# Side-chain swaps in an antibody Fv against a helix-turn-helix domain

The target was a helix-turn-helix domain from Faecalicoccus pleomorphus.

Target sequence: MLLNIDKKETGKQIRRIMDEKGYTCKDIQNYLSLSCVQTVYRWLDGTNLPTLDNLYALSKLMGKPLDAFVVGVYAPDYPSIHIKEKQIQFYYA

Starting Fv, with heavy chain (HC) and light chain (LC) each numbered sequentially: VH: QVHLVQSGAEVKEPGSSVTVSCKASGGSLSDYTISWVRQAPGQGLEWMGGIVPILGTTTSAQRFQGRVTFTADESTTTVYMDLSSLRSDDTAVYYCARSRGILIEFIPTNLFTILRSWGQGTLVTVSS VL: EIVMTQSPATLSLSSGERATLSCRASRSIEFELAWYQQKPGQAPRLLIYDALLRATGFSARFAGSGSGTEFTLTISSLQSEDSAIYYCQQYHDSEGLTFGQGTKVEIK

Predicted complex (target, then binder):
Amino acid sequence: MLLNIDKKETGKQIRRIMDEKGYTCKDIQNYLSLSCVQTVYRWLDGTNLPTLDNLYALSKLMGKPLDAFVVGVYAPDYPSIHIKEKQIQFYYA
Amino acid sequence: QVHLVQSGAEVKEPGSSVTVSCKASGGSLSDYTISWVRQAPGQGLEWMGGIVPILGTTTSAQRFQGRVTFTADESTTTVYMDLSSLRSDDTAVYYCARSRGILIEFIPTNLFTILRSWGQGTLVTVSS
Amino acid sequence: EIVMTQSPATLSLSSGERATLSCRASRSIEFELAWYQQKPGQAPRLLIYDALLRATGFSARFAGSGSGTEFTLTISSLQSEDSAIYYCQQYHDSEGLTFGQGTKVEIK
Repeated sequence: MLLNIDKKETGKQIRRIMDEKGYTCKDIQNYLSLSCVQTVYRWLDGTNLPTLDNLYALSKLMGKPLDAFVVGVYAPDYPSIHIKEKQIQFYYA
Repeated sequence: QVHLVQSGAEVKEPGSSVTVSCKASGGSLSDYTISWVRQAPGQGLEWMGGIVPILGTTTSAQRFQGRVTFTADESTTTVYMDLSSLRSDDTAVYYCARSRGILIEFIPTNLFTILRSWGQGTLVTVSS
Repeated sequence: EIVMTQSPATLSLSSGERATLSCRASRSIEFELAWYQQKPGQAPRLLIYDALLRATGFSARFAGSGSGTEFTLTISSLQSEDSAIYYCQQYHDSEGLTFGQGTKVEIK
């Protein structure tokens, strides 16, 4: 079974915690030393995921464990699973 | 969700002082910055300054310097705004608002930003 | 200090129409702009921050746009509960926050 990260839901979760702590995109840009604030907007809208280093920094800034930000997509059991092979559509992004 | 409850309306004479309290429930004030904003009747919003309890510091907008003081009581999760030398144009609704989070390990240049949680407002009337 | 100027002062529209509110900063504030909605007798309520991010509890009918010195709040299909005064606010200046003078939106 392949597990994927849901980019959209992860972005929403980052946004939720950001809102709880009252941080702005500029605060995140500055703490993580990002070259442009658009990087943060792309995380929040689900276009991109933060790198592991960026998630670690977010965890420190916001006082939350890493898995508070990341939302996974769990594949259901398939009736005829064996591997077929079929290319599995779930994976980490 | 944090709820900010302010003290009741007051009627004051020119030259006197007023203290408005702002108490948090369902959340914290200690690691957030707190702003004060006023609104004269029929007029817009005006930032007065605020307090950063975890740093023990305050900032006053230039036009209120010398007349406004902000304090905090962590034991009761309450912040206070004291405005002195009142005059008729100080008649307004005074709001407290919780702004951003602060970490001692990362102190930003801009201590006050968006105003997400607002108190209900306190009307202060300065009689003529 | 950074001066925030809003236009128009009053916007009277019919239900279902598209409302467009403008906010101009006297110098660049990048994306550090918030919009607030205030109904009579109530405290302001955060609507948009960082120019583009809609606060929880507001319909997707509300959209913020712009950067630098020119910003817009759009209400795509105006409803009766949207009747209020809308304020923009900058938080770019470390010396303090400033607000625009407000735009009153009313339903004909």

All structures and binding effects described here were computed, and none was measured experimentally.

## 1. HC positions 99 and 103

The first candidate combined two CDR-H3 swaps, S to Y at position 99 and L to I at position 103. HC S99 had grazed target G22, and HC L103 had packed against target L61.

Predicted affinity decreased sharply, and the starting Fv remained the working design. No reliable pose emerged. Tyrosine may have crowded the target loop, but the swaps were not separated.

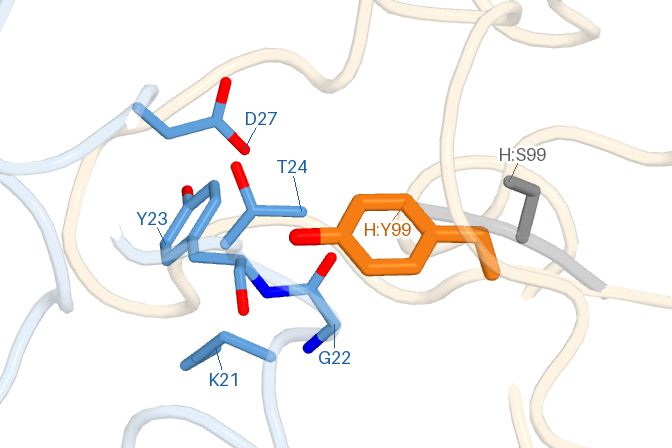
HC S to Y at position 99, overlaid on the earlier pose near target K21 to T24 and D27, with the old side chain gray, the new one orange and target residues blue. Only one of the repeated predictions is pictured each time, with dashes for its possible hydrogen bonds; the text counts only contacts that most of the models share.

## 2. LC position 31

In CDR-L1, F to Q at position 31 replaced a ring lying against target V37 and Y41.

This candidate underperformed in silico and was dropped. LC Q31 still touched Y41 but not V37, and LC D50 and L52 lost contacts with Y41. A polar amide probably covered this hydrophobic patch less well.

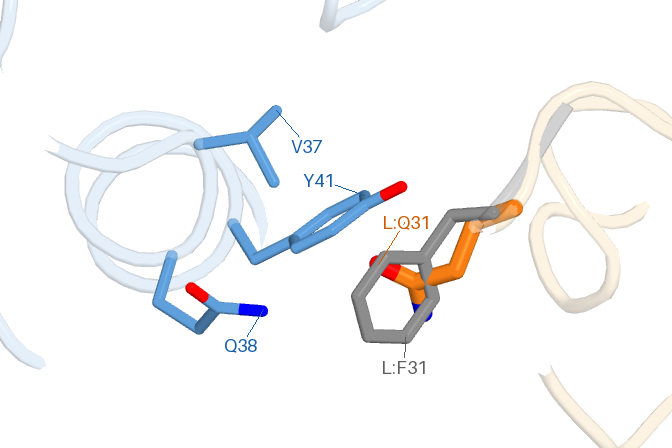
LC F to Q at position 31, with target V37, Q38 and Y41.

## 3. HC position 32

The CDR-H1 swap was Y to F at position 32. The tyrosine had packed on target K21 and hydrogen-bonded to the backbone of target E20.

The candidate was predicted to bind more tightly and became the working design. HC F32 contacted both K21 and G22, while HC G101 gained a backbone hydrogen bond to G22. Removing the hydroxyl apparently let the binder settle against this loop, outweighing the lost bond.

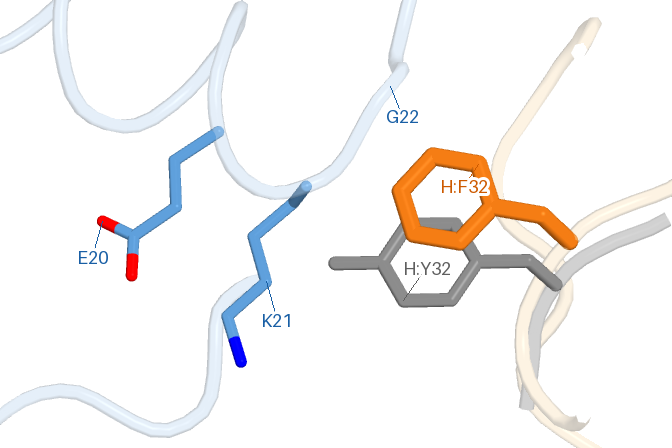
HC Y to F at position 32, with target E20, K21 and G22.

## 4. HC position 106 and LC position 31

HC F to G at position 106 was paired with LC F to W at position 31. The HC ring had rested on target Y31 and L61, the LC ring on target V37 and Y41.

Predicted affinity increased, and both swaps were carried forward. HC G106 made no lasting contact, whereas LC W31 kept V37 and exchanged Y41 for K26. The broader indole may have suited the lysine's aliphatic stem, although neither swap was tested alone.

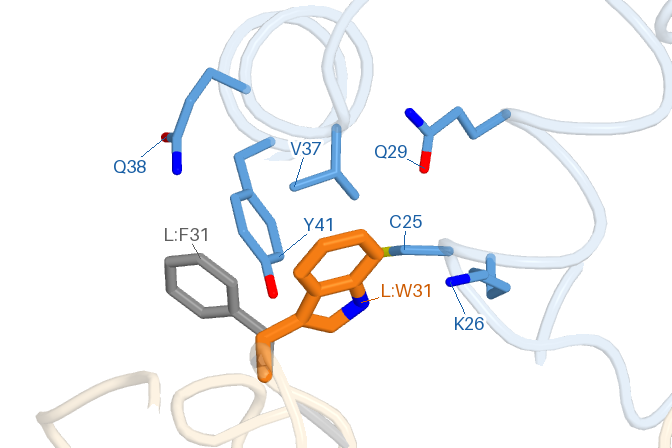
LC F to W at position 31, with target K26, V37 and Y41.

## 5. HC position 116 and LC position 32

Next came HC R to L at position 116 and LC E to T at position 32. HC R116 had formed a salt bridge with target D19, packed on G22 and hydrogen-bonded to the Y23 backbone. LC E32 had packed against target K26 in another salt bridge.

The pair was far inferior by the score and was discarded. The complex could not be placed reliably, plausibly because both charge pairs disappeared together.

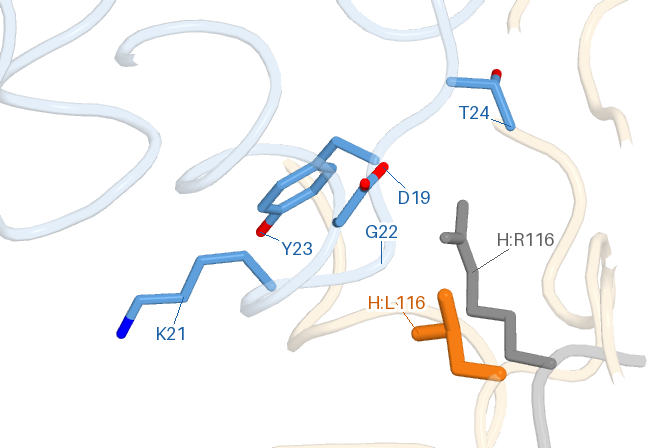
HC R to L at position 116, with target D19, G22 and Y23.

## 6. HC positions 103 and 116

This candidate carried L to I at position 103 and R to T at position 116. HC L103 now lay against target Y23, and HC R116 spanned target D19, G22 and Y23.

It was predicted to bind much more weakly and was not kept. HC I103 spread across Y23, D27, Y31 and L61, but HC T116 only brushed D19 and G22. HC F32 and G101 also lost G22, suggesting that extra packing could not replace the hold on that loop.

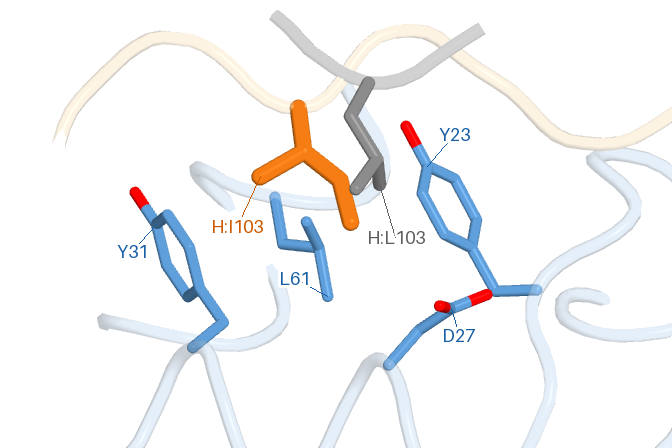
HC L to I at position 103, with target Y23, D27, Y31 and L61.

## 7. LC positions 50 and 91

D to G at position 50 in CDR-L2 accompanied Y to F at position 91 in CDR-L3. LC D50 had packed on target C25, hydrogen-bonded to its backbone, and bonded to target Y41 through its own backbone. LC Y91 had skimmed target T24.

Predicted affinity fell, so the working design stood. LC G50 retained only the Y41 bond, LC F91 still skimmed T24, and LC W31 and E32 lost target K26. The missing carboxylate was a plausible but unisolated cause.

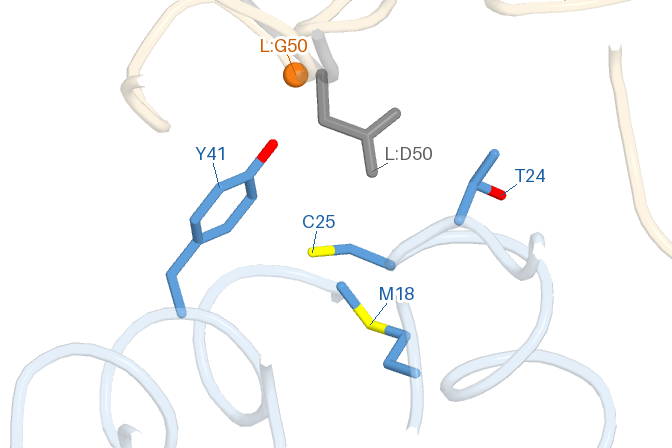
LC D to G at position 50, with target T24, C25 and Y41.

## 8. LC positions 50 and 91

The same sites received D to T at position 50 and Y to S at position 91, replacing the aspartate at target C25 and the ring near target T24.

The candidate underperformed severely in silico and was set aside. Its pose was uncertain. Threonine may have been unable to mimic the carboxylate, and losing the ring could also have loosened the Fv.

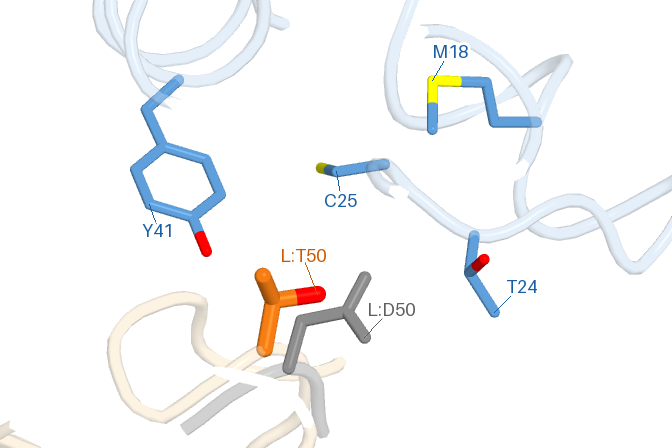
LC D to T at position 50, with target T24, C25 and Y41.

## 9. HC positions 101 and 116

G to T at position 101 was combined with R to K at position 116. HC G101 had bonded backbone to backbone with target G22, beside the HC R116 contacts with target D19, G22 and Y23.

Predicted affinity dropped steeply, and neither swap was retained. No dependable pose resulted despite the conserved charge. Lysine's more limited hydrogen bonding or crowding by threonine could have been responsible.

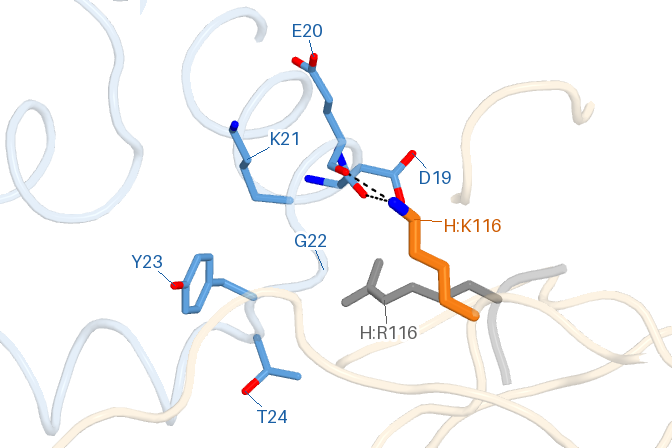
HC R to K at position 116, with target D19 to T24.

## 10. HC positions 103 and 116

Here the swaps were L to V at position 103 and R to I at position 116. The leucine had touched target Y23, and the arginine target D19, G22 and Y23.

By the score, this candidate was greatly inferior and was rejected. HC V103 shifted to Y31 and L61, while HC I116 kept only G22. As in candidate 6, HC F32 and G101 lost G22, consistent with arginine helping to position this loop.

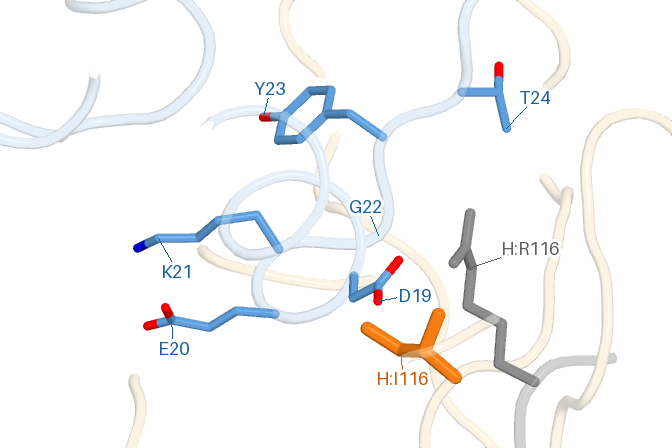
HC R to I at position 116, with target D19 to T24.

## 11. LC position 50

A single swap, D to M at position 50, replaced the side chain bonded to the backbone of target C25.

Much weaker binding was predicted, leaving the working design unchanged. No credible pose was found. Methionine was probably too long and nonpolar for a site facing exposed backbone.

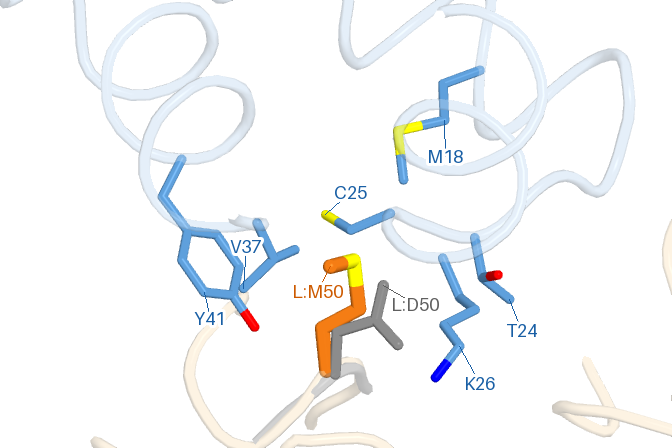
LC D to M at position 50, overlaid on the earlier pose near target T24, C25 and Y41.

## 12. LC positions 30 and 55

E to Q at position 30 in CDR-L1 was paired with A to W at position 55 in CDR-L2. LC E30 had formed a salt bridge with target K26, and LC A55 had lightly touched target R15.

The candidate outperformed the working design in silico and replaced it. LC Q30 hydrogen-bonded to K26, and LC W55 packed on target D19, which lost its salt bridge to HC R116. Added aromatic surface may have offset the lost charge pairs, but the individual effects were unresolved.

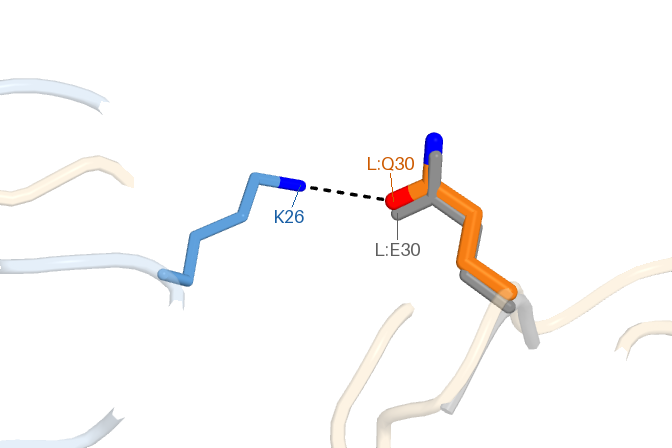
LC E to Q at position 30, with target K26.

## 13. LC position 53

L to Q at position 53 altered a CDR-L2 residue nestled among target R15, Y41 and L44.

Predicted affinity decreased greatly, and the leucine was kept. The variant had no reliable pose, probably because an amide was poorly tolerated in this largely nonpolar pocket.

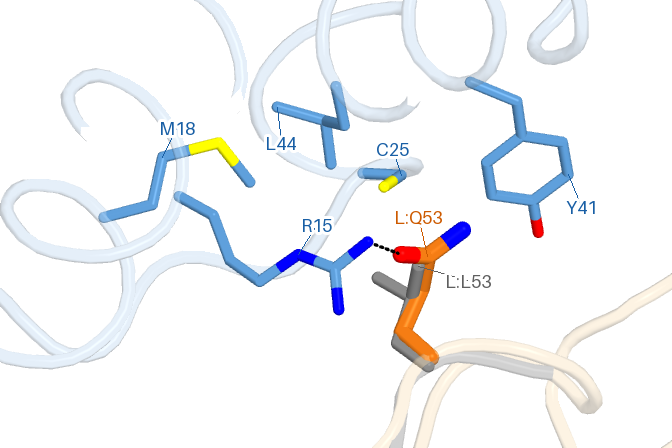
LC L to Q at position 53, with target R15, Y41 and L44.

## 14. LC position 50

D to N at position 50 neutralized the side chain at the target C25 backbone while preserving its size.

This candidate was far inferior by the score and was dropped. Its placement was uncertain. Matching shape was apparently insufficient, perhaps because a carboxylate accepts backbone hydrogen bonds more strongly than an amide.

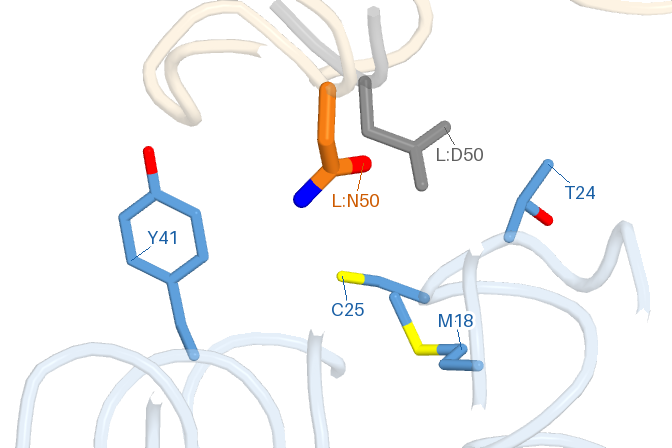
LC D to N at position 50, with target T24, C25 and Y41.

## 15. HC positions 104 and 116

I to V at position 104 accompanied R to M at position 116. HC I104 had packed on target M62 and bonded to Y23 through its backbone. HC R116 had packed on target G22 and hydrogen-bonded to the G22 and Y23 backbones.

The pair was predicted to bind more weakly and was not adopted. HC V104 touched L61 instead, and HC M116 kept only the G22 packing. Lost hydrogen bonds at either site could have explained the decline.

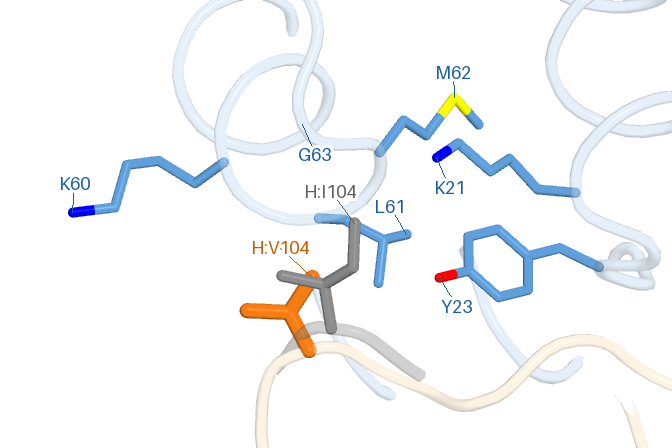
HC I to V at position 104, with target Y23, L61 and M62.

## 16. HC position 101 and LC position 53

HC G to F at position 101 came with LC L to I at position 53. The glycine had bonded to the target G22 backbone, and the leucine had contacted target R15, Y41 and L44.

Predicted affinity fell sharply, and both swaps were discarded. No trustworthy pose emerged. The ring may have obstructed the backbone approach, or isoleucine's branching may have fitted the pocket poorly.

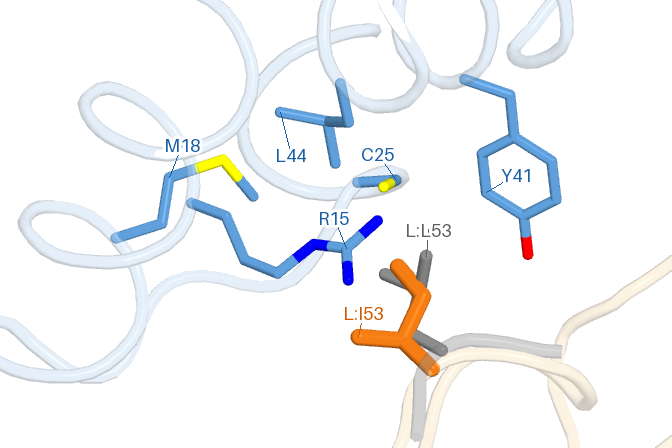
LC L to I at position 53, with target R15, Y41 and L44.

## 17. HC positions 32 and 104

F to L at position 32 was combined with I to V at position 104. HC F32 had covered target K21 and G22, and HC I104 had engaged target Y23 and M62.

The candidate underperformed by a wide margin in silico and was not kept. HC L32 lacked stable contact, HC V104 moved to target Y31, and HC G101 and R116 lost their hydrogen bonds to G22, with R116 also losing Y23. The smaller side chains together appeared to displace CDR-H3.

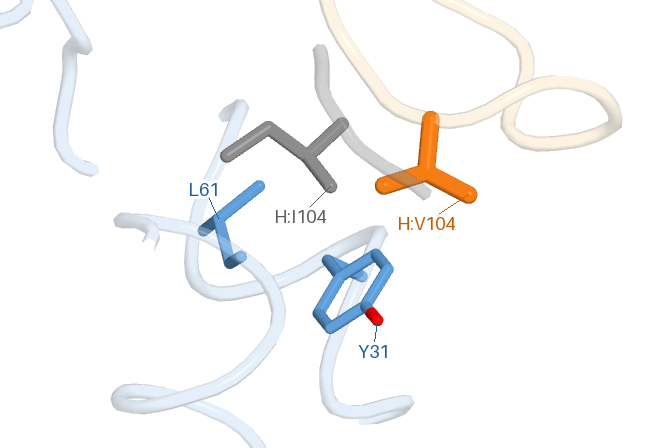
HC I to V at position 104, with the old binder overlaid on the new pose near target Y31 and L61.

## Final design and target preferences

Candidate 12 was the best overall, with a confidently modelled interface and much higher predicted affinity than the start. It carried HC F32 and G106 and LC Q30, W31 and W55.

Final sequence: VH: QVHLVQSGAEVKEPGSSVTVSCKASGGSLSDFTISWVRQAPGQGLEWMGGIVPILGTTTSAQRFQGRVTFTADESTTTVYMDLSSLRSDDTAVYYCARSRGILIEGIPTNLFTILRSWGQGTLVTVSS VL: EIVMTQSPATLSLSSGERATLSCRASRSIQWELAWYQQKPGQAPRLLIYDALLRWTGFSARFAGSGSGTEFTLTISSLQSEDSAIYYCQQYHDSEGLTFGQGTKVEIK

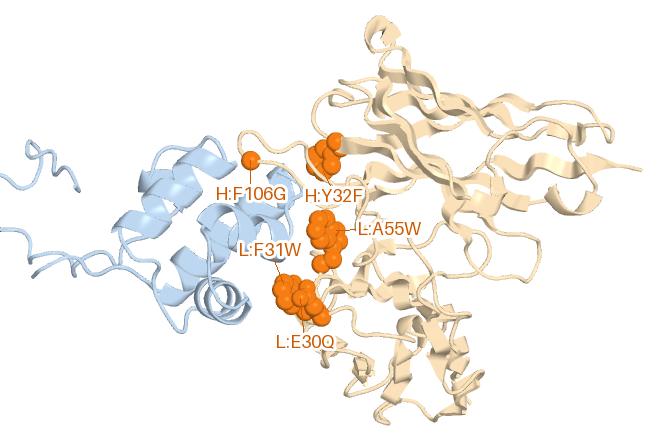
The final complex, with the target pale blue, the binder pale orange and side chains differing from the start as orange spheres.

Along target K21 to Y23, the predictions favored phenylalanine at HC 32, glycine at HC 101 and arginine at HC 116 for backbone hydrogen bonding. HC L103 and I104 packed alongside, and HC R100 paired with target D27. Apart from HC 32, these CDR-H3 preferences rested on paired swaps or contacts alone.

On the LC, the clearest predicted needs were aspartate at position 50 for the target C25 backbone and leucine at position 53 for the R15, Y41 and L44 pocket. A large aromatic at LC 31 suited target V37, while LC Q30 and E32 supplied polar partners for target K26. LC Y49 and W55 covered target D19.

The predictions disfavored replacing LC D50, even with asparagine, and placing glutamine at LC 31 or 53. Every candidate that enlarged HC G101 or replaced HC R116 also scored lower.